Reading a nanobody interface on 3-oxoacyl-[acyl-carrier-protein] reductase

The surface this nanobody covers is a loop rich in hydrophobic side chains, bordered by charged and polar residues from nearby helices, strands and loops. It belongs to 3-oxoacyl-[acyl-carrier-protein] reductase from Saccharomycetaceae. All structures and binding changes here are computed predictions, not measurements.

Target sequence: MTNVLPVAIVTGASRGIGKSIVNRLSREGISCIAIASSKKSIEGIKLDDPLMLIHEKQRHRSLAIDLSQWPQWTASEKHFGIDYHENKSGYFPLYDMWKDSDTIYQPTLLVNCAGITQQSLSVRTDVDTITKLMNVNFMSSVSLTNMTLKQMIKNRKRTRADTRTNRPCIINICSVLATSDLTVPGTSVYAASKAALSQYTKVVAQEVNPCNIAIVSISPGLVPATDMLKGLECDGQSHLQKLASTFGTCTPEQIASQVWDIYNSTE

Starting nanobody: QLQLVESGGGLVQAGGSLRLSCTASGSAYYMGWFRQGPGKEREFVAVIDWSTGTTYYVDSVKGRFTISRDNAKNTLYLQMNSLKSEDTAVYYCAADTSERDDRIDHWGKGTRVTVSS

Predicted starting complex, target first:
Amino acid sequence: MTNVLPVAIVTGASRGIGKSIVNRLSREGISCIAIASSKKSIEGIKLDDPLMLIHEKQRHRSLAIDLSQWPQWTASEKHFGIDYHENKSGYFPLYDMWKDSDTIYQPTLLVNCAGITQQSLSVRTDVDTITKLMNVNFMSSVSLTNMTLKQMIKNRKRTRADTRTNRPCIINICSVLATSDLTVPGTSVYAASKAALSQYTKVVAQEVNPCNIAIVSISPGLVPATDMLKGLECDGQSHLQKLASTFGTCTPEQIASQVWDIYNSTE
Amino acid sequence: QLQLVESGGGLVQAGGSLRLSCTASGSAYYMGWFRQGPGKEREFVAVIDWSTGTTYYVDSVKGRFTISRDNAKNTLYLQMNSLKSEDTAVYYCAADTSERDDRIDHWGKGTRVTVSS
């Protein structure tokens, strides 16, 4: 009998919330595809805080994909990013990633966690920065969602009822800046990109519900250890205090626990 | 090819202690301990990140087992305290030396631990 094992794909996986997510998933025995923006970033995953291996069939792979280069990184049907170990185009491993004669590794979780921040008034934000923000925070998530959904739908049609994989799930990391009445000067395009992702998520959730595939968003509030907050210079700490009092604070590990709970408990 | 040699197994009464050692012939990104009990599949016990020293344990051994390393000797240790009959198994040293995928690609031959009640 061929064994079917789940794979999680996580963007923004080299630090912050994304790293905490892949750490939690690997600790639970999930095989992970960790996507980061550069070869240097993925080398740090392997060398500094490698992902857990807790069973013989567990596999991880790190891919360097510059998500700001949409649509160029989506151009190949077979290859995405860069495999930093071989200095060639990497794989986006939806189809045949770990060639194992008695095991099939299927994507059952996608977490779109990649994001870049903005520290500029709208009138001073140049077109290259606007494009990069929208490409990384929105277009990459849509593109990966569509690619992954195509495979998840195919897998649901082929998967027998006695398969013991979790229900397929997509989780989009948005922001309270996108989904609340809170406004923060200097975050205009950032907040817009996350609002677009939040609305996209709502619509796609209706489209894929009949396929028994879940797509949801998580909108983190203030996460003190992230780069987004490092770029918001305020008079002392009053702006950060207002964010914390309005939405509370959370750690990357708390967000990772939310991701696991959603994935492990999907009904 | 990396070689992993375990030692320190034996017979011990319940409640007792043993210390396992695994000497590696080279470096690895990741090293850990697995075990296989009678009629069971090989299962995870503990791992240590070779660069940071961060450790992780299966729930059933937390507080009783301690994984550690000696970089100068290229040696991995498992201190097992408060042993229970359920800990009876062959204990294997495992390593990830792969540069491409993260996976366990080297195993020791194992050392037997028997816990008598």
């Amino acid at each position: 009998m061929t064994n079917v094992l789940p794979v999680a794909i996580v963007t923004g996986a080299s630090r912050g919330i994304g790293k905490s997510i892949v750490n939690r998933l690997s600790r639970e025995g999930i095989s992970c595809i960790a996507i980061a923006s550069s070869k240097k970033s993925i080398e740090g995953i392997k060398l500094d805080d490698p992902l857990m291996l807790i069973h013989e069939k567990q596999r991880h792979r790190s891919l360097a994909i510059d998500l700001s280069q949409w649509p160029q990184w989506t151009a190949s049907e077979k290859h995405f990013g860069i495999d930093y170990h071989e200095n060639k185009s990497g794989y986006f491993p939806l189809y045949d990633m770990w060639k194992d004669s008695d095991t099939i590794y299927q994507p059952t979780l996608l977490v779109n966690c990649a994001g870049i921040t903005q520290q500029s008034l709208s009138v001073r934000t140049d077109v290259d920065t606007i494009t990069k923000l929208m490409n990384v925070n929105f277009m990459s998530s849509v593109s990966l969602t569509n690619m992954t959904l195509k495979q998840m739908i195919k897998n649901r049609k082929r998967t027998r009822a006695d398969t013991r994989t979790n229900r397929p799930c997509i989780i989009n990391i948005c922001s309270v800046l996108a989904t609340s009445d809170l406004t923060v000067p200097g975050t205009s395009v950032y907040a817009a990109s996350k609002a677009a992702l939040s609305q996209y998520t709502k619509v796609v959730a209706q489209e894929v519900n009949p396929c028994n595939i879940a797509i949801v968003s998580i909108s983190p509030g203030l996460v003190p250890a992230t780069d987004m907050l490092k770029g918001l210079e305020c008079d002392g700490q009053s702006h950060l205090q207002k964010l914390a009092s309005t939405f509370g604070t959370c750690t990357p590990e708390q967000i990772a626990s939310q991701v696991w709970d959603i994935y492990n408990s999907t009904e | 090819q990396l070689q992993l040699v375990e030692s320190g197994g034996g017979l011990v009464q319940a409640g007792g202690s043993l210390r396992l050692s695994c000497t590696a012939s080279g470096s690895a990104y990741y090293m850990g301990w697995f075990r296989q009990g009678p009629g069971k599949e090989r299962e995870f016990v503990a791992v240590i990140d070779w660069s940071t020293g961060t450790t992780y344990y299966v729930d059933s051994v937390k507080g009783r087992f301690t994984i550690s390393r000696d970089n100068a000797k290229n040696t991995l240790y498992l201190q097992m305290n408060s042993l229970k009959s359920e800990d009876t198994a062959v204990y294997y040293c495992a390593a990830d030396t792969s540069e491409r995928d993260d996976r366990i690609d080297h195993w020791g031959k194992g050392t037997r631990v028997t816990v008598s009640s």

Each mutant makes one swap in the best design so far and is compared with it. Swaps are always in the binder, and carry forward only where stated.

1. Q: Binder R100 lies against target H85 and forms a salt bridge with target E86. What does R to G at position 100 do to target engagement? A: Engagement is predicted to be far weaker. The mutant cannot be placed reliably on the target, so there are no new contacts to read. Losing the salt bridge or loosening the loop may be more than the starting design can tolerate.

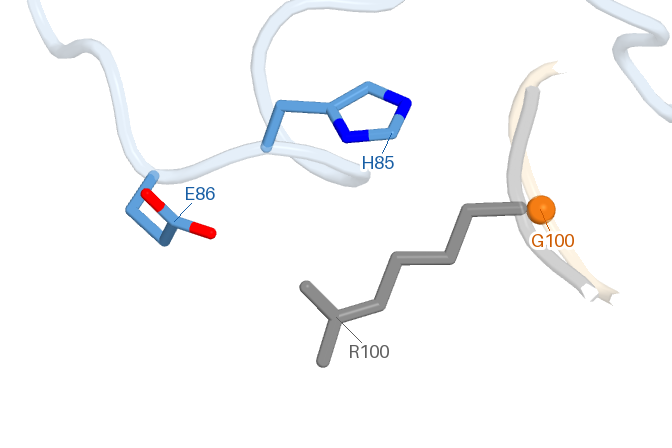
R to G at position 100 beside target H85 and E86, with the old side chain gray, the new residue orange and the target blue. In every panel, a dashed line is a polar contact in that particular model; some don't hold up in repeat predictions, and the text doesn't count them.

2. Q: Binder D102 forms a salt bridge with target K46, touches L53 and H60, and shares a backbone hydrogen bond with H60. Is D to S at position 102 favourable for binding? A: Favourable, as modelled, and the swap is kept. Serine hydrogen-bonds to target K46 and retains the L53 and H60 contacts. A small, neutral polar group may satisfy the lysine without the cost of burying a charge beside a leucine.

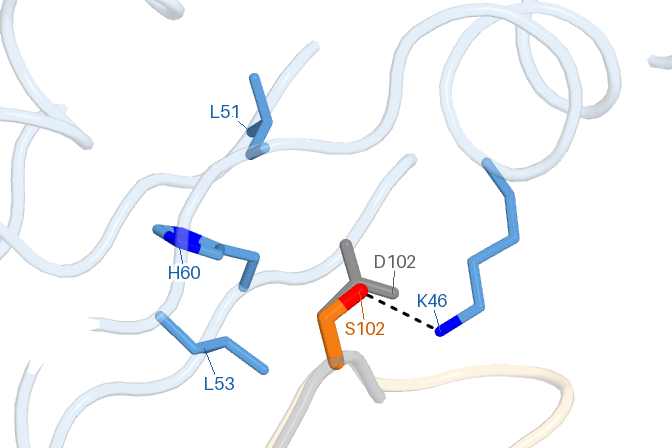
D to S at position 102, with target K46, L51, L53 and H60.

3. Q: Binder I104 rests against target L53. After I to Y at position 104, does the nanobody bind more or less avidly? A: Less avidly, the prediction suggests. Tyrosine still touches target L53 and hydrogen-bonds to its backbone, but binder Y30 trades its hold on L53 for a bond to target P50, and binder F34 loses target I54. The larger ring seems to disturb its neighbours.

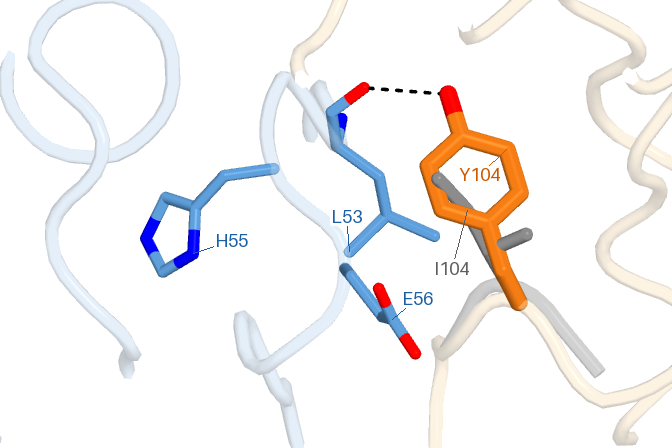
I to Y at position 104, with target L53, H55 and E56.

4. Q: Binder Y29 leans on target K46 and L47. How does Y to H at position 29 affect engagement? A: Little change is predicted. Histidine makes no consistent contact with the target, which suggests that the tyrosine's packing is dispensable.

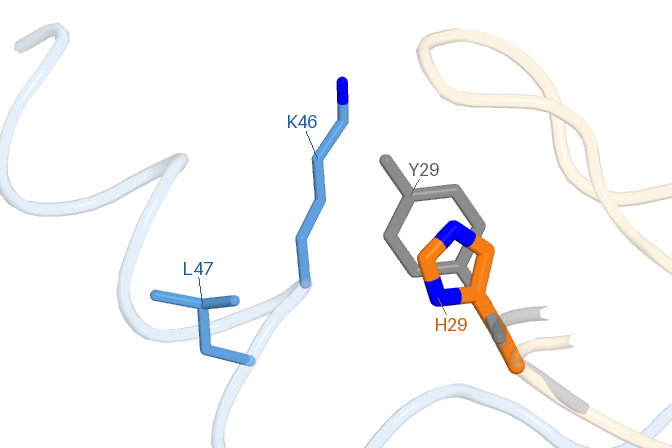
Y to H at position 29, with target K46 and L47.

5. Q: Binder D101 forms a salt bridge with target R61 and hydrogen-bonds to target W98, while its backbone bonds to target K46. Is D to Y at position 101 favourable or unfavourable? A: Strongly unfavourable in the prediction. No dependable bound arrangement emerges. A bulky, neutral ring probably cannot replace a short carboxylate that serves both the arginine and the tryptophan.

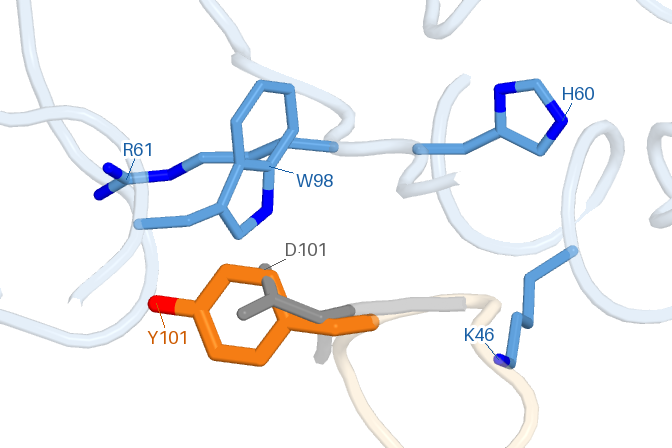
D to Y at position 101, with target K46, H60, R61 and W98.

6. Q: Binder D49 sits against target P50. After D to Y at position 49, is binding more or less avid? A: Far more avid, as computed, and this swap joins S102 in the best design so far. Tyrosine keeps the proline contact and hydrogen-bonds to the backbone of target P50 and L51, though binder Y30 loses target M52. The likely benefit is replacing an acid with a more hydrophobic group beside the proline, especially as that acid lies near the target's own D49 in the starting design.

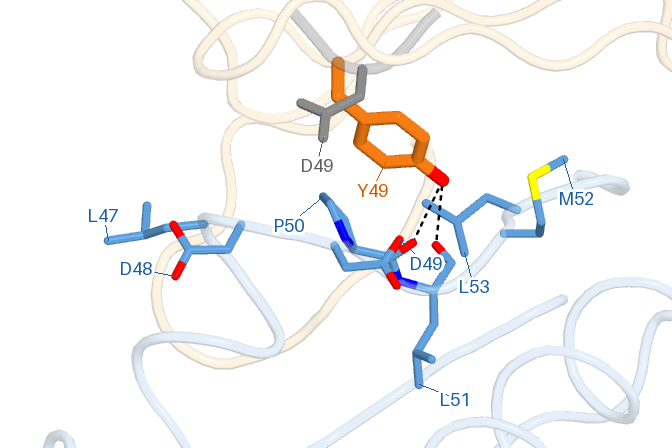
D to Y at position 49, with the target stretch from L47 to L53.

7. Q: Binder Y29 still contacts target K46 and L47. What follows for engagement from Y to D at position 29? A: Weaker engagement is expected. Aspartate only grazes target L47, and binder T52 loses target D48. Since histidine gives up the packing without penalty, the negative charge is the likelier problem, perhaps because the target's D48 and D49 are acidic too.

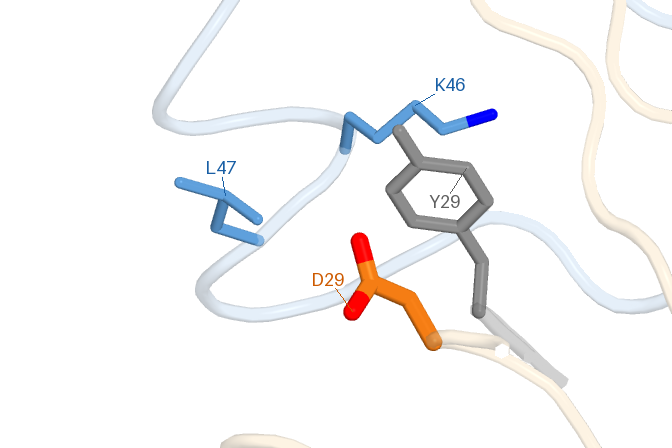
Y to D at position 29, with target K46 and L47.

8. Q: Binder E99 hydrogen-bonds through its backbone to target H85. Is E to Y at position 99 favourable or unfavourable? A: Neither; it looks neutral in the model. Tyrosine instead lies against target E43 and hydrogen-bonds to it, apparently exchanging one peripheral contact for another.

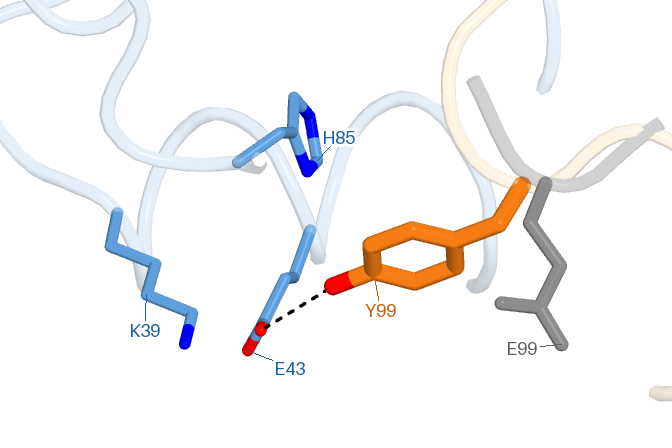
E to Y at position 99, with target K39, E43 and H85.

9. Q: Binder R100 now forms salt bridges with target D83 and E86, close to the positive target R61. After R to K at position 100, is binding more or less avid? A: Apparently neither; predicted binding is about the same. Lysine loses both bridges and only brushes target H60 and R61. The bridges may add little here, or relief from repulsion may offset their loss.

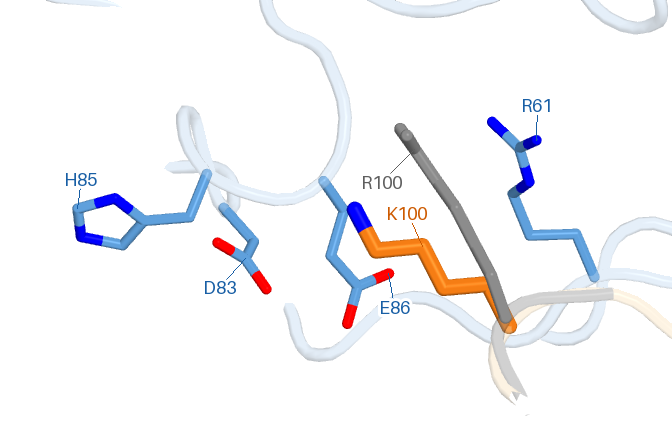
R to K at position 100, with target R61, D83, H85 and E86.

10. Q: Binder S102 hydrogen-bonds to target K46, touches L53 and H60, and pairs with the H60 backbone. What does S to H at position 102 mean for engagement? A: The model points to weaker engagement. Histidine keeps the target H60 contacts and rests on K46, but loses the K46 hydrogen bond and the L53 contact. Its ring probably fits this spot less well than a small hydroxyl.

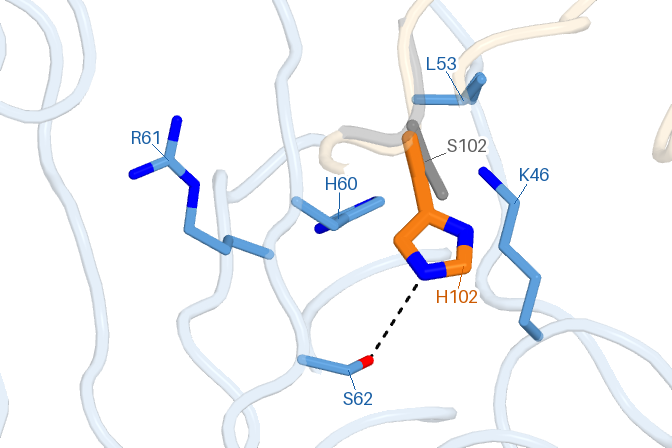
S to H at position 102, with target K46, L53, H60, R61 and S62.

11. Q: Binder R100 pairs with target D83 and E86. With S102 and Y49 now in the binder, is R to G at position 100 favourable or unfavourable? A: Neither; this time it is predicted to be neutral. The glycine backbone hydrogen-bonds to target K46, binder Y30 and Y49 gain target M52, and binder S102 loses target L53. The two retained swaps may together make the arginine unnecessary, though neither can be credited alone.

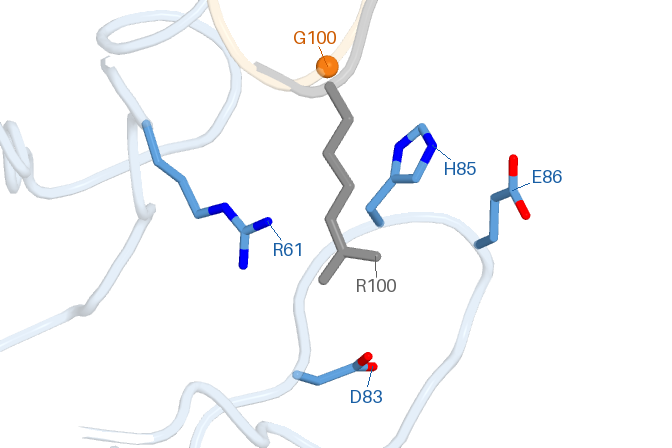
R to G at position 100, with target R61, D83, H85 and E86.

12. Q: Binder I104 packs against target L53. After I to A at position 104, does the nanobody bind more or less avidly? A: Far less avidly, by prediction. Alanine scarcely reaches the leucine. Binder F34 and Y49 gain target H55 and M52 respectively, while binder T52 loses target D48. With tyrosine also faring worse, this site appears to need a hydrophobic side chain of intermediate size.

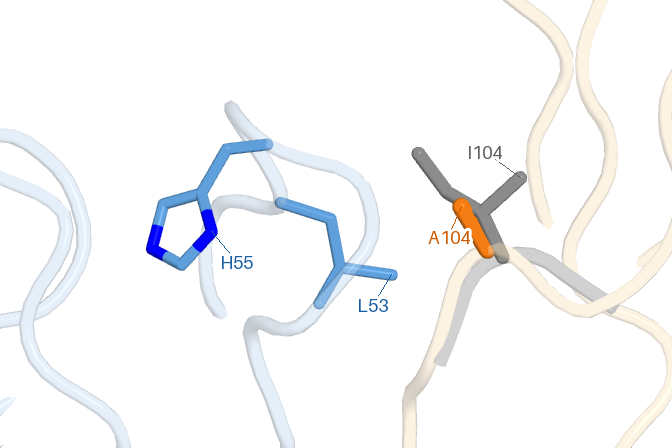
I to A at position 104, with target L53 and H55.

13. Q: Binder E99 meets target H85 through a backbone hydrogen bond. How does E to N at position 99 affect engagement? A: Essentially no change is expected. Asparagine keeps the same bond, which presumably asks little of the side chain.

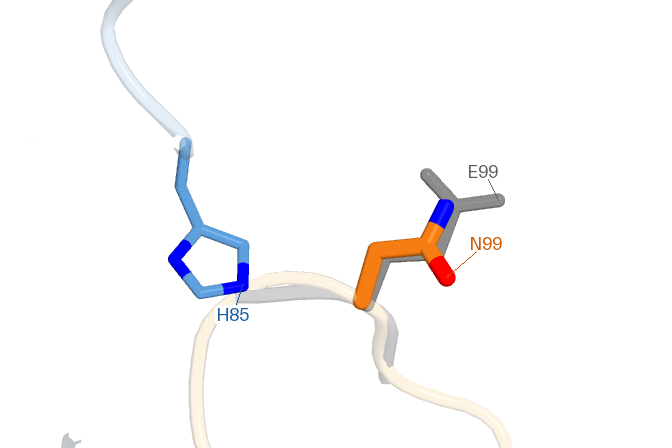
E to N at position 99, with target H85.

14. Q: Binder Y49 covers target P50 and hydrogen-bonds to the backbone of P50 and L51. Is Y to I at position 49 favourable or unfavourable? A: Neither; computed binding holds roughly steady. Isoleucine keeps the proline contact without the hydrogen bonds, while binder Y30 regains target M52 and binder T52 loses target D48. This suggests that uncharged packing matters more here than tyrosine's hydroxyl.

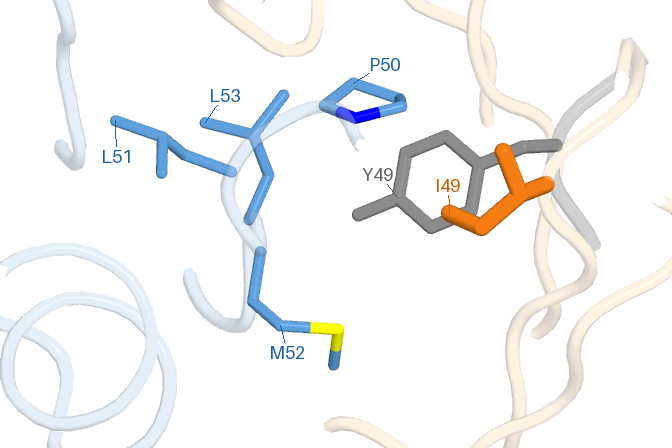
Y to I at position 49, with target P50, L51, M52 and L53.

The best design overall combines D to S at position 102 with D to Y at position 49, and is predicted to bind far better than the start.

Final sequence: QLQLVESGGGLVQAGGSLRLSCTASGSAYYMGWFRQGPGKEREFVAVIYWSTGTTYYVDSVKGRFTISRDNAKNTLYLQMNSLKSEDTAVYYCAADTSERDSRIDHWGKGTRVTVSS

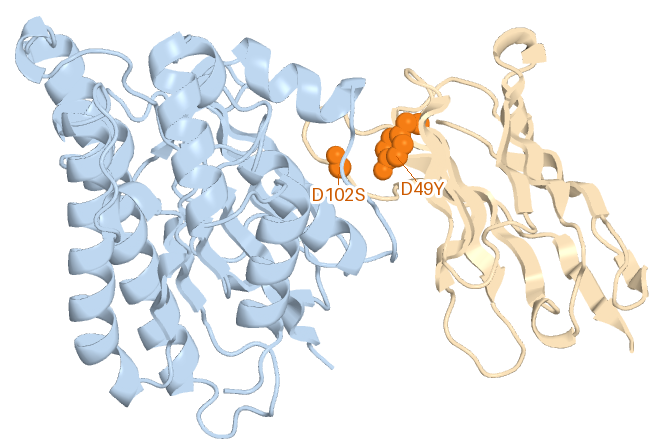
The whole final complex, with the target pale blue, the binder pale orange and the changed side chains, Y49 and S102, as orange spheres.

The predictions favour a binder that covers the target's loop from P50 to I54 with hydrophobic side chains. That means tyrosine or isoleucine at binder position 49 and isoleucine at 104, alongside binder Y30, F34, F44 and V47. Next to this patch, they favour aspartate at 101, facing target R61 and W98, and a small, neutral hydrogen-bonding residue at 102, facing target K46.

Binder position 99 tolerates both swaps tried, as does 100 once S102 and Y49 are present. The predictions argue against aspartate at 29 or 49, bulky rings at 101, 102 or 104, a very short side chain at 104, and glycine at 100 in the starting design.